Client: The target is a zinc ribbon domain-containing protein from Aminobacterium: MKKVCQNCGMPLEDPSLLGSERNGSLSHDYCIYCYRNGAFEQPRITIDEMIEKCIPFMVAEGFDKEKARQMLSEFLPRLHRWRSH

The starting nanobody, numbered sequentially along its chain: QVQLQESGGGLVQAGGSLRLSCAASGSISNALAVGWYRQAPGKEREFVAGIAILDLTNYADSVKGRFTISRDNDTVYLQMNSLKPEDTAVYYCAAVELDPRDFFGLKKYWGQGTQVTVSS

Folding the sequences together gives this model.
């Protein structure tokens, strides 16, 4: 299974998309848009806000807006950032 | 400019199968979503299938159960089974990716198209 960003679900196959830790090493869990220097770029964003942020990318490729919201609401909470453990 | 290249089109008899591929000269792995579209002569381009983050997929009603979109590394595929003459069209792939320097920016790219012809 390909790795995905555990915050936004973006594929992490390209190393240039990996985020960074404070010591400069690459994160293998989060993408550069979500996580830099060991910290989330939007540390207080809610999962509902993340869902709304992702919808335009899906709509651009033919997903219905409300269907995209439903799918993201089902699957984004499975990512590590959003689990209630 | 990034260019998408479709391949795998051709002539096939009704009931047959084709597998289309979409690859980028840059990196398709940067795409947050990829879609297949088709345009028959004299008709508007229509959505066929899309794949997004988390491998979430969507299909036009006319192709559900016959077509499967998938992603593997730098390539997105469209497996087309049980083809009908109505599926005859030029098939295009399109990709949406983030601009690395524009946190909310998205950019959509289109391929040149590949002809699919289904004879009866």
């Amino acid at each position: 299974m390909k790795k995905v960003c555990q915050n936004c679900g973006m594929p992490l196959e390209d190393p240039s998309l990996l985020g960074s830790e404070r010591n400069g090493s690459l994160s293998h869990d989060y993408c550069i848009y979500c996580y830099r220097n060991g910290a989330f770029e939007q540390p207080r964003i809610t999962i509902d806000e993340m869902i709304e942020k992702c919808i335009p990318f899906m709509v651009a490729e033919g997903f219905d807006k409300e269907k995209a919201r439903q799918m993201l609401s089902e699957f984004l909470p499975r990512l590590h950032r959003w689990r209630s453990h | 400019q990034v260019q998408l290249q479709e391949s795998g089109g051709g002539l096939v008899q009704a009931g047959g199968s084709l597998r289309l591929s979409c690859a980028a000269s840059g990196s398709i792995s940067n795409a947050l979503a990829v879609g297949w579209y088709r345009q028959a002569p004299g008709k508007e381009r229509e959505f066929v299938a899309g794949i997004a983050i988390l491998d979430l997929t969507n299909y036009a009603d006319s192709v559900k159960g016959r077509f499967t979109i998938s992603r593997d590394n730098d390539t997105v595929y469209l497996q087309m089974n049980s083809l009908k003459p109505e599926d005859t069209a030029v098939y295009y792939c399109a990709a949406v990716e983030l601009d690395p320097r524009d946190f909310f920016g998205l950019k959509k790219y289109w391929g040149q198209g590949t002809q699919v012809t289904v004879s009866s």

Consultant: All structures and binding effects here are computed estimates that only experiments could confirm.

Client: Is binding gained or reduced with L54W?

Consultant: Reduced sharply, by prediction. The binder's Leu54, in CDR2, rests against the target's Gly9, Phe75 and Leu76. With tryptophan there, the binder cannot be placed reliably, perhaps because the double ring is too large for this hydrophobic patch. The starting design remains the incumbent.

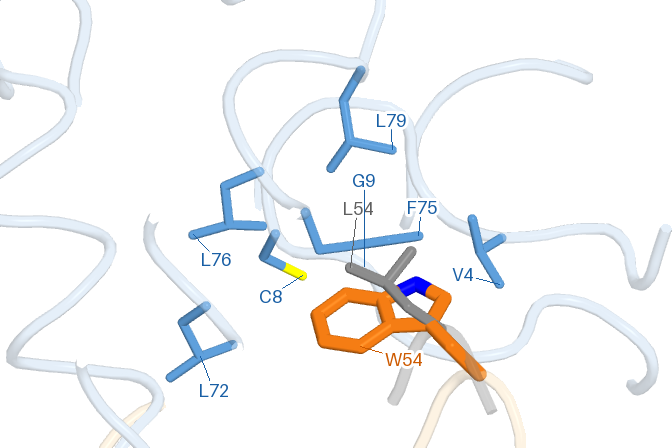
L54W, with the old side chain gray, the new one orange, and target residues, including Gly9, Phe75 and Leu76, blue. The close-ups each come from a single predicted structure, whose polar contacts are dashed; only those that persist from model to model count as bonds in the text.

Client: Classify the effect of F103P on binding: increased, decreased or unchanged.

Consultant: Essentially unchanged in the prediction. The binder's Phe103, in CDR3, lies against the target's Tyr33 and Gln42, whereas proline makes no lasting contact. The ring seems dispensable in this design, but the incumbent stays.

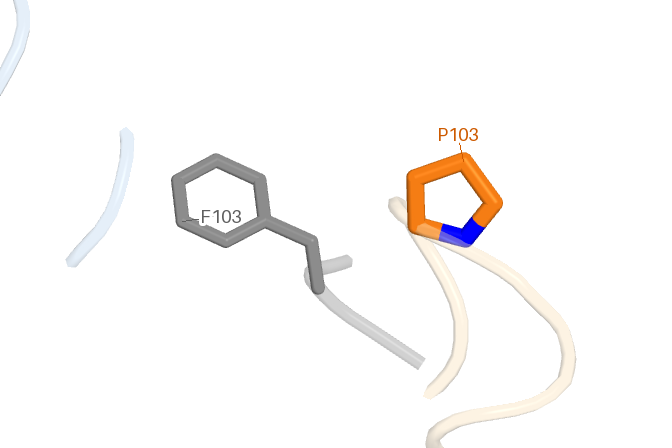
F103P, with the old binder overlaid on the new pose and no target residue close enough to draw.

Client: Would L32Y+L106G bind any differently from the incumbent?

Consultant: Yes, much more strongly, as modelled, and it becomes the incumbent. In CDR1, Tyr32 keeps leucine's contacts with the target's Met10 and Phe57 and also reaches Cys54. In CDR3, Leu106 lies against the target's Pro56 and Phe57, while glycine only grazes Phe57. The binder's Pro100 also gains a backbone hydrogen bond to the target's Arg36, and its Ile53 trades the target's Cys54 and Leu72 for Met10. The aromatic ring may fill the hydrophobic surface better, but neither mutation can be credited alone.

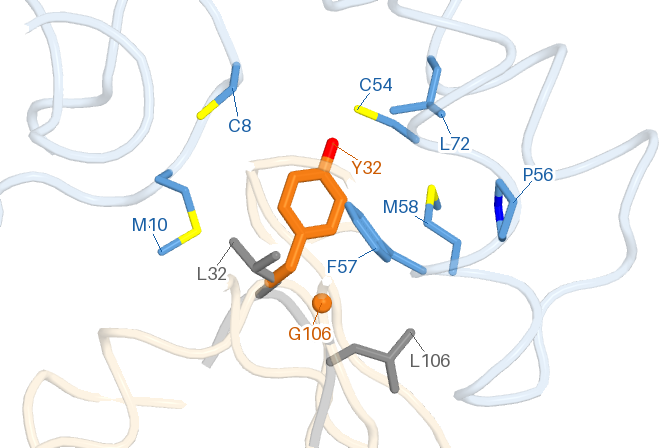
L32Y+L106G, with target residues including Met10, Cys54, Pro56 and Phe57.

Client: Is Y32L+A52G likely to harm binding?

Consultant: Yes, likely very harmful, so the incumbent stands. Returning to leucine removes the ring that meets the target's Met10, Cys54 and Phe57. Glycine at CDR2 position 52 removes the methyl group touching the target's Met58 and Phe63. No dependable binding arrangement emerges, and either loss could be responsible.

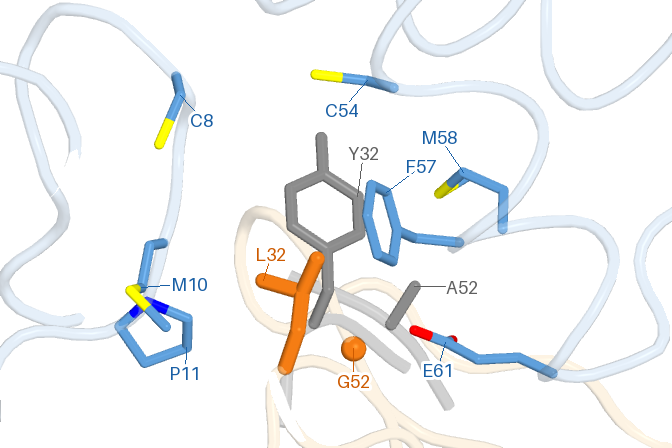
Y32L+A52G, with target residues including Met10, Cys54, Phe57 and Met58.

Client: Rate L54F as positive, negative or null for affinity.

Consultant: Positive, most likely, and it is the new incumbent. The binder's Leu54 now touches the target's Val4, Gly9 and Phe75. Phenylalanine gives up Val4, keeps the other two, and reaches Leu76 and Leu79. Nearby, the binder's Asp55 gains a salt bridge to the target's Lys2. Given the tryptophan result, I infer that a single ring fills this patch without overcrowding it.

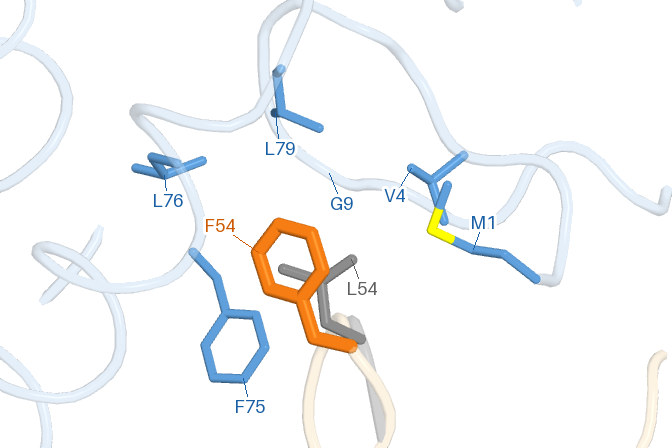
L54F, with target residues including Val4, Gly9, Phe75, Leu76 and Leu79.

Client: What is the expected affinity change for I51L+L98N?

Consultant: A predicted decrease, so neither mutation is kept. CDR2 position 51 only brushes the target's Phe63 with either side chain. In CDR3, Leu98 meets the target's Met10, Tyr33 and Phe57, and asparagine loses Met10. The binder's Pro100 also loses its hydrogen bond to Arg36. A polar amide may suit this nonpolar surface poorly, though I51L could contribute.

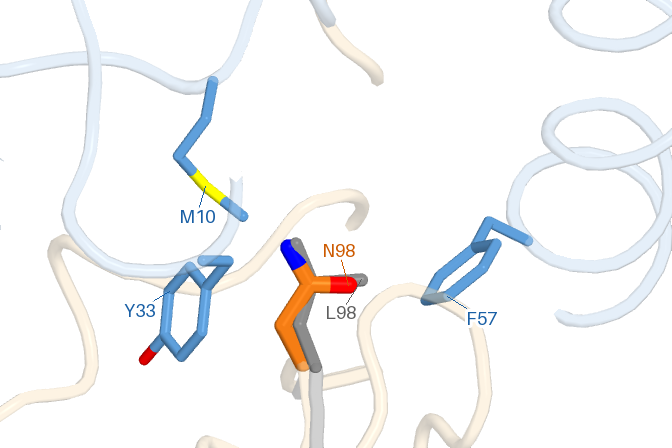
L98N, with the target's Met10, Tyr33 and Phe57.

Client: Is binding gained or reduced with N30D+L98F?

Consultant: Greatly reduced, the prediction says, and the incumbent holds. In CDR1, Asp30 keeps asparagine's contact with the target's Leu17 but puts a negative charge near the target's Asp14. The binder's Phe98 touches the same residues as leucine, yet Pro100 again loses its bond to Arg36. Charge repulsion and a displaced CDR3 are both plausible, and this mutant cannot separate them.

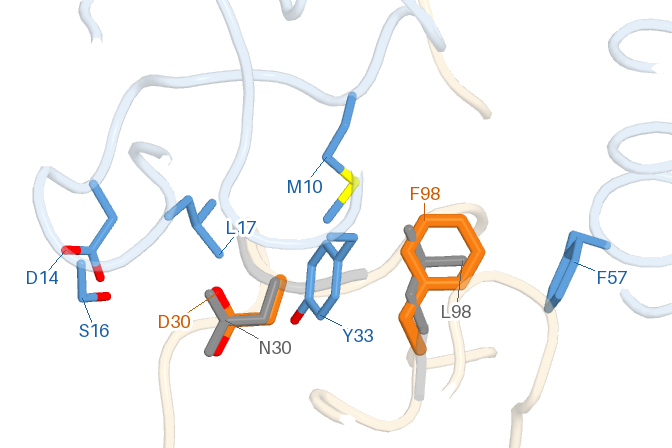
N30D+L98F, with target residues including Met10, Asp14, Leu17, Tyr33 and Phe57.

Client: How would you classify the effect of L98I on binding?

Consultant: Decreased, as computed, so Leu98 stays. Isoleucine still meets the target's Met10, Tyr33 and Phe57, although the binder's Phe104 slips off Phe57. The contacts explain little here; branching next to the backbone may disfavor the loop's bound shape.

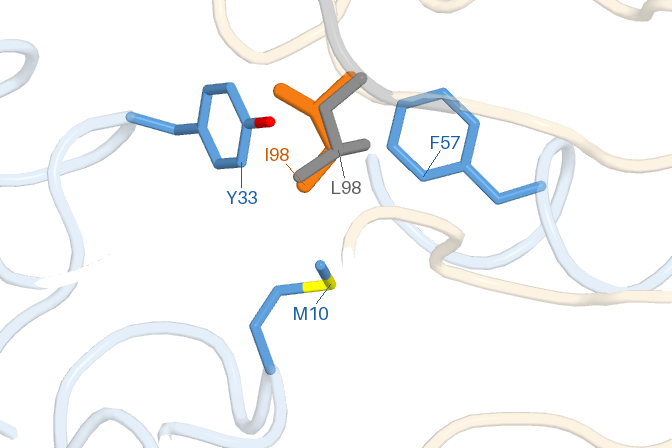
L98I, with the target's Met10, Tyr33 and Phe57.

Client: Would L98P change how the binder holds the target?

Consultant: Yes, it is predicted to bind more strongly, and it becomes the incumbent. Proline keeps the target's Met10 and Tyr33 but lets go of Phe57, while the binder's Tyr32 gains the target's Met58. The binder's Phe104 leaves Phe57 here too, so that loss hardly explains the isoleucine result. Proline restricts the backbone and may preshape CDR3, suggesting that loop geometry matters more here than side-chain bulk.

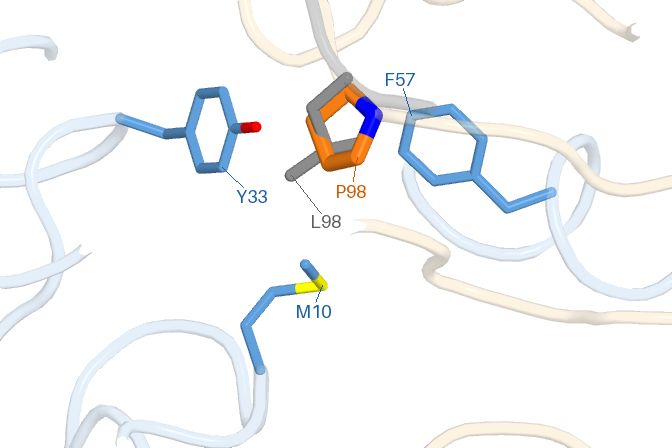
L98P, with the target's Met10, Tyr33 and Phe57.

Client: Should we expect G105K to be harmful to binding?

Consultant: No, likely neutral. Neither glycine nor lysine at this CDR3 position stays in touch with the target, so the added charge seems to find no partner. The incumbent keeps Gly105.

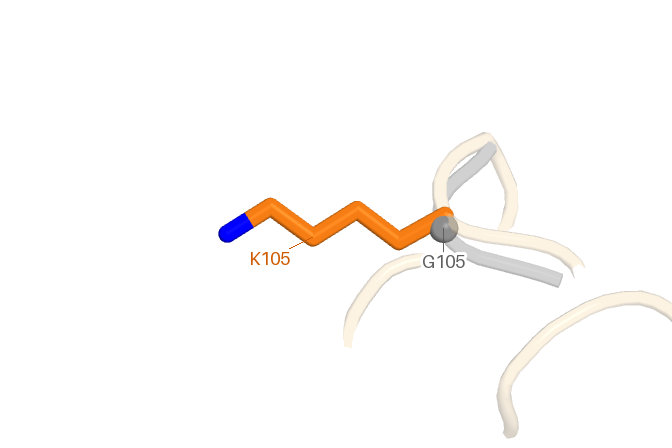
G105K, with no target residue near enough to be shown.

Client: Rate A52I for affinity: positive, negative or null?

Consultant: Strongly negative, most likely, and it is dropped. The binder's Ala52 nestles against the target's Met58 and Phe63, and with isoleucine no trustworthy complex is modelled. The space probably fits a methyl group but not a branched chain.

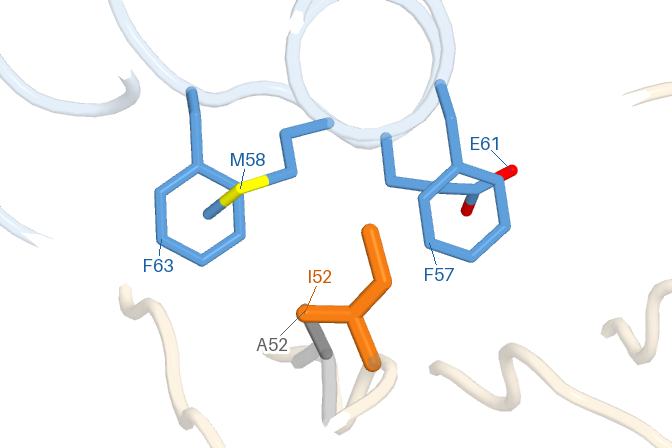
A52I, with the target's Phe57, Met58, Glu61 and Phe63.

Client: What affinity change is expected for F104G?

Consultant: A decrease, by prediction, so Phe104 stays. This CDR3 ring lies across the target's Gln42, Ile45, Met50 and Lys53, whereas glycine just skims Lys53 and Phe57. The binder's Tyr32 also loses the target's Met58, though it gains a hydrogen bond to the Cys8 backbone. Uncovering the largely nonpolar surface beneath Phe104 probably accounts for the drop.

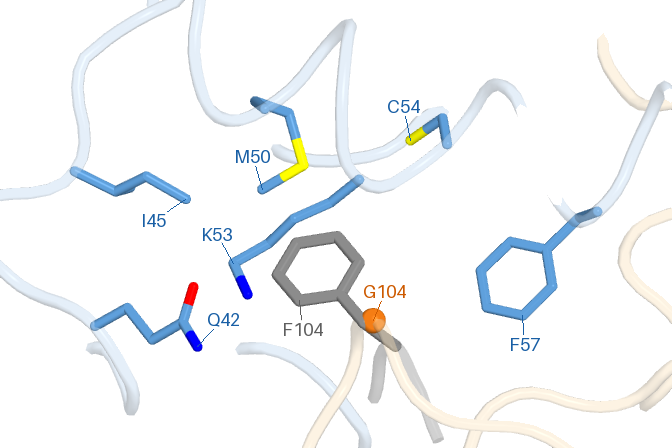
F104G, with target residues including Gln42, Ile45, Met50 and Lys53.

Client: Does L56I+A95G gain or reduce binding?

Consultant: It reduces predicted binding, leaving the incumbent in place. In CDR2, Leu56 touches the target's Met71 and Phe75, and isoleucine adds Met58 and Phe63. CDR3 position 95 scarcely meets the target's Glu61 either way. The contacts don't explain the decline; isoleucine may fit awkwardly, or glycine may loosen the base of the loop.

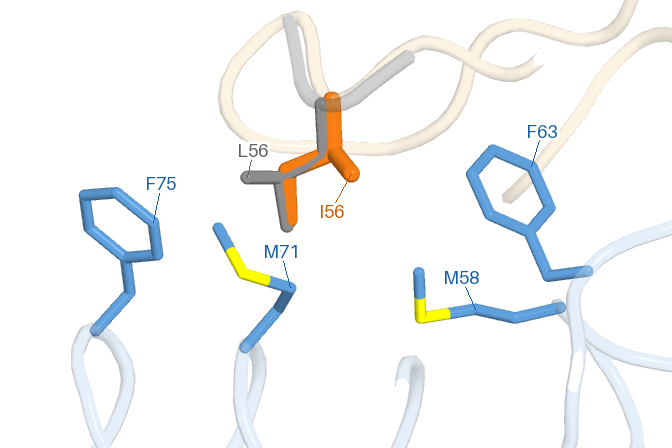
L56I, with the target's Met58, Phe63, Met71 and Phe75.

Client: Classify V96Y as increasing, decreasing or not changing binding.

Consultant: Decreasing, in the prediction, so Val96 is retained. This CDR3 valine touches the target's Phe57 and hydrogen-bonds through its backbone to Glu61. Tyrosine keeps both and adds side-chain contact with Ala60 and Glu61. However, the binder's Tyr32 loses the target's Met58 and its Phe103 trades Cys34 for Cys54, so the larger ring may nudge its neighbors out of their preferred places.

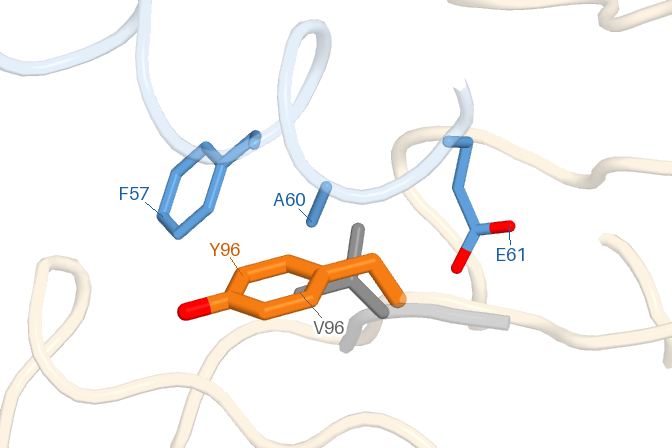
V96Y, with the target's Phe57, Ala60 and Glu61.

Client: Would L56F+F104L bind any differently from the incumbent?

Consultant: Yes, far more weakly, as modelled, and neither is adopted. The binder's Phe56 adds the target's Met58 and Phe63 to Met71 and Phe75, but its Ile53 loses the target's Met10. Leu104 keeps only the target's Lys53, giving up Gln42, Ile45 and Met50. That loss echoes F104G, though crowding at position 56 may share the blame.

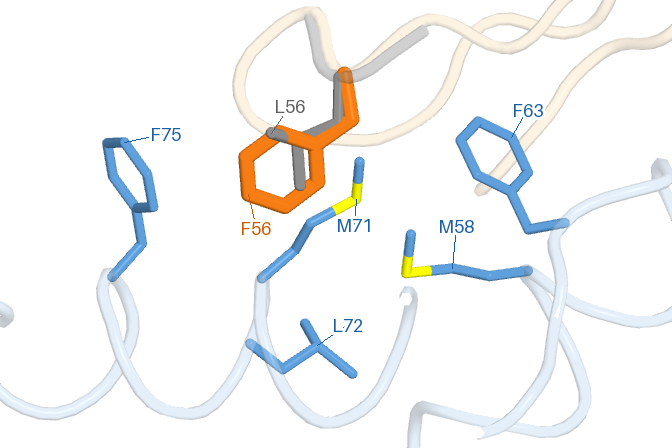
L56F, with target residues including Met58, Phe63, Met71 and Phe75.

Client: Is Y32I+G35Y likely to be harmful?

Consultant: Yes, likely severely harmful, so the incumbent stays. The binder's Tyr32 spans the target's Met10, Cys54, Phe57 and Met58, and Gly35, also in CDR1, makes a backbone hydrogen bond to the target's Glu61. The mutant yields no credible placement. Isoleucine may underfill the first site, or tyrosine may obstruct the close approach of Glu61.

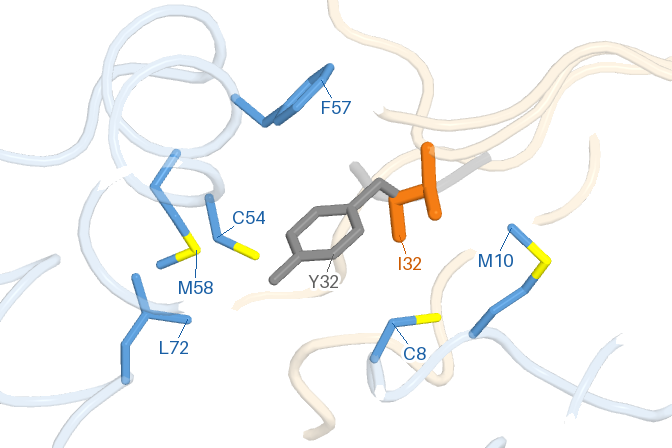
Y32I, with target residues including Met10, Cys54, Phe57 and Met58.

Client: Which design is best overall?

Consultant: The one carrying L32Y+L54F+L98P+L106G, predicted to bind far better than the start, with a confidently modelled interface: QVQLQESGGGLVQAGGSLRLSCAASGSISNAYAVGWYRQAPGKEREFVAGIAIFDLTNYADSVKGRFTISRDNDTVYLQMNSLKPEDTAVYYCAAVEPDPRDFFGGKKYWGQGTQVTVSS

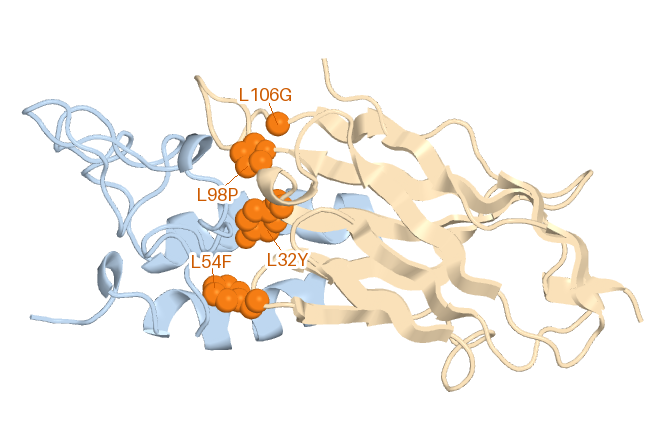
The whole final complex, with the target pale blue, the binder pale orange and the side chains that differ from the start as orange spheres.

Client: What does this target want from a binder?

Consultant: The predictions favor well-fitted hydrophobic side chains beside a polar anchor. The binder's Tyr32 covers the target's Met10, Cys54, Phe57 and Met58, although it is never changed alone and arrives together with Gly106. Phenylalanine suits binder position 54, against the target's Phe75, Leu76 and Leu79, and position 104, against Ile45 and Met50. Compact residues are preferred at the binder's Ala52, Val96 and Pro98.

The anchor is the target's Glu61, which hydrogen-bonds to the binder's Tyr37 and the backbones of Gly35 and Val96, and forms a salt bridge with Lys108. Binder position 105 appears tolerant, as does 103 in the starting design.

The predictions argue against excess bulk at binder positions 52 and 96, tryptophan at 54, isoleucine at 98 and losing the ring at 104. From paired mutations, they also caution against replacing Tyr32 or Leu56, enlarging Gly35, or placing a negative charge near the target's Asp14. They favor fit over simply touching more of the target.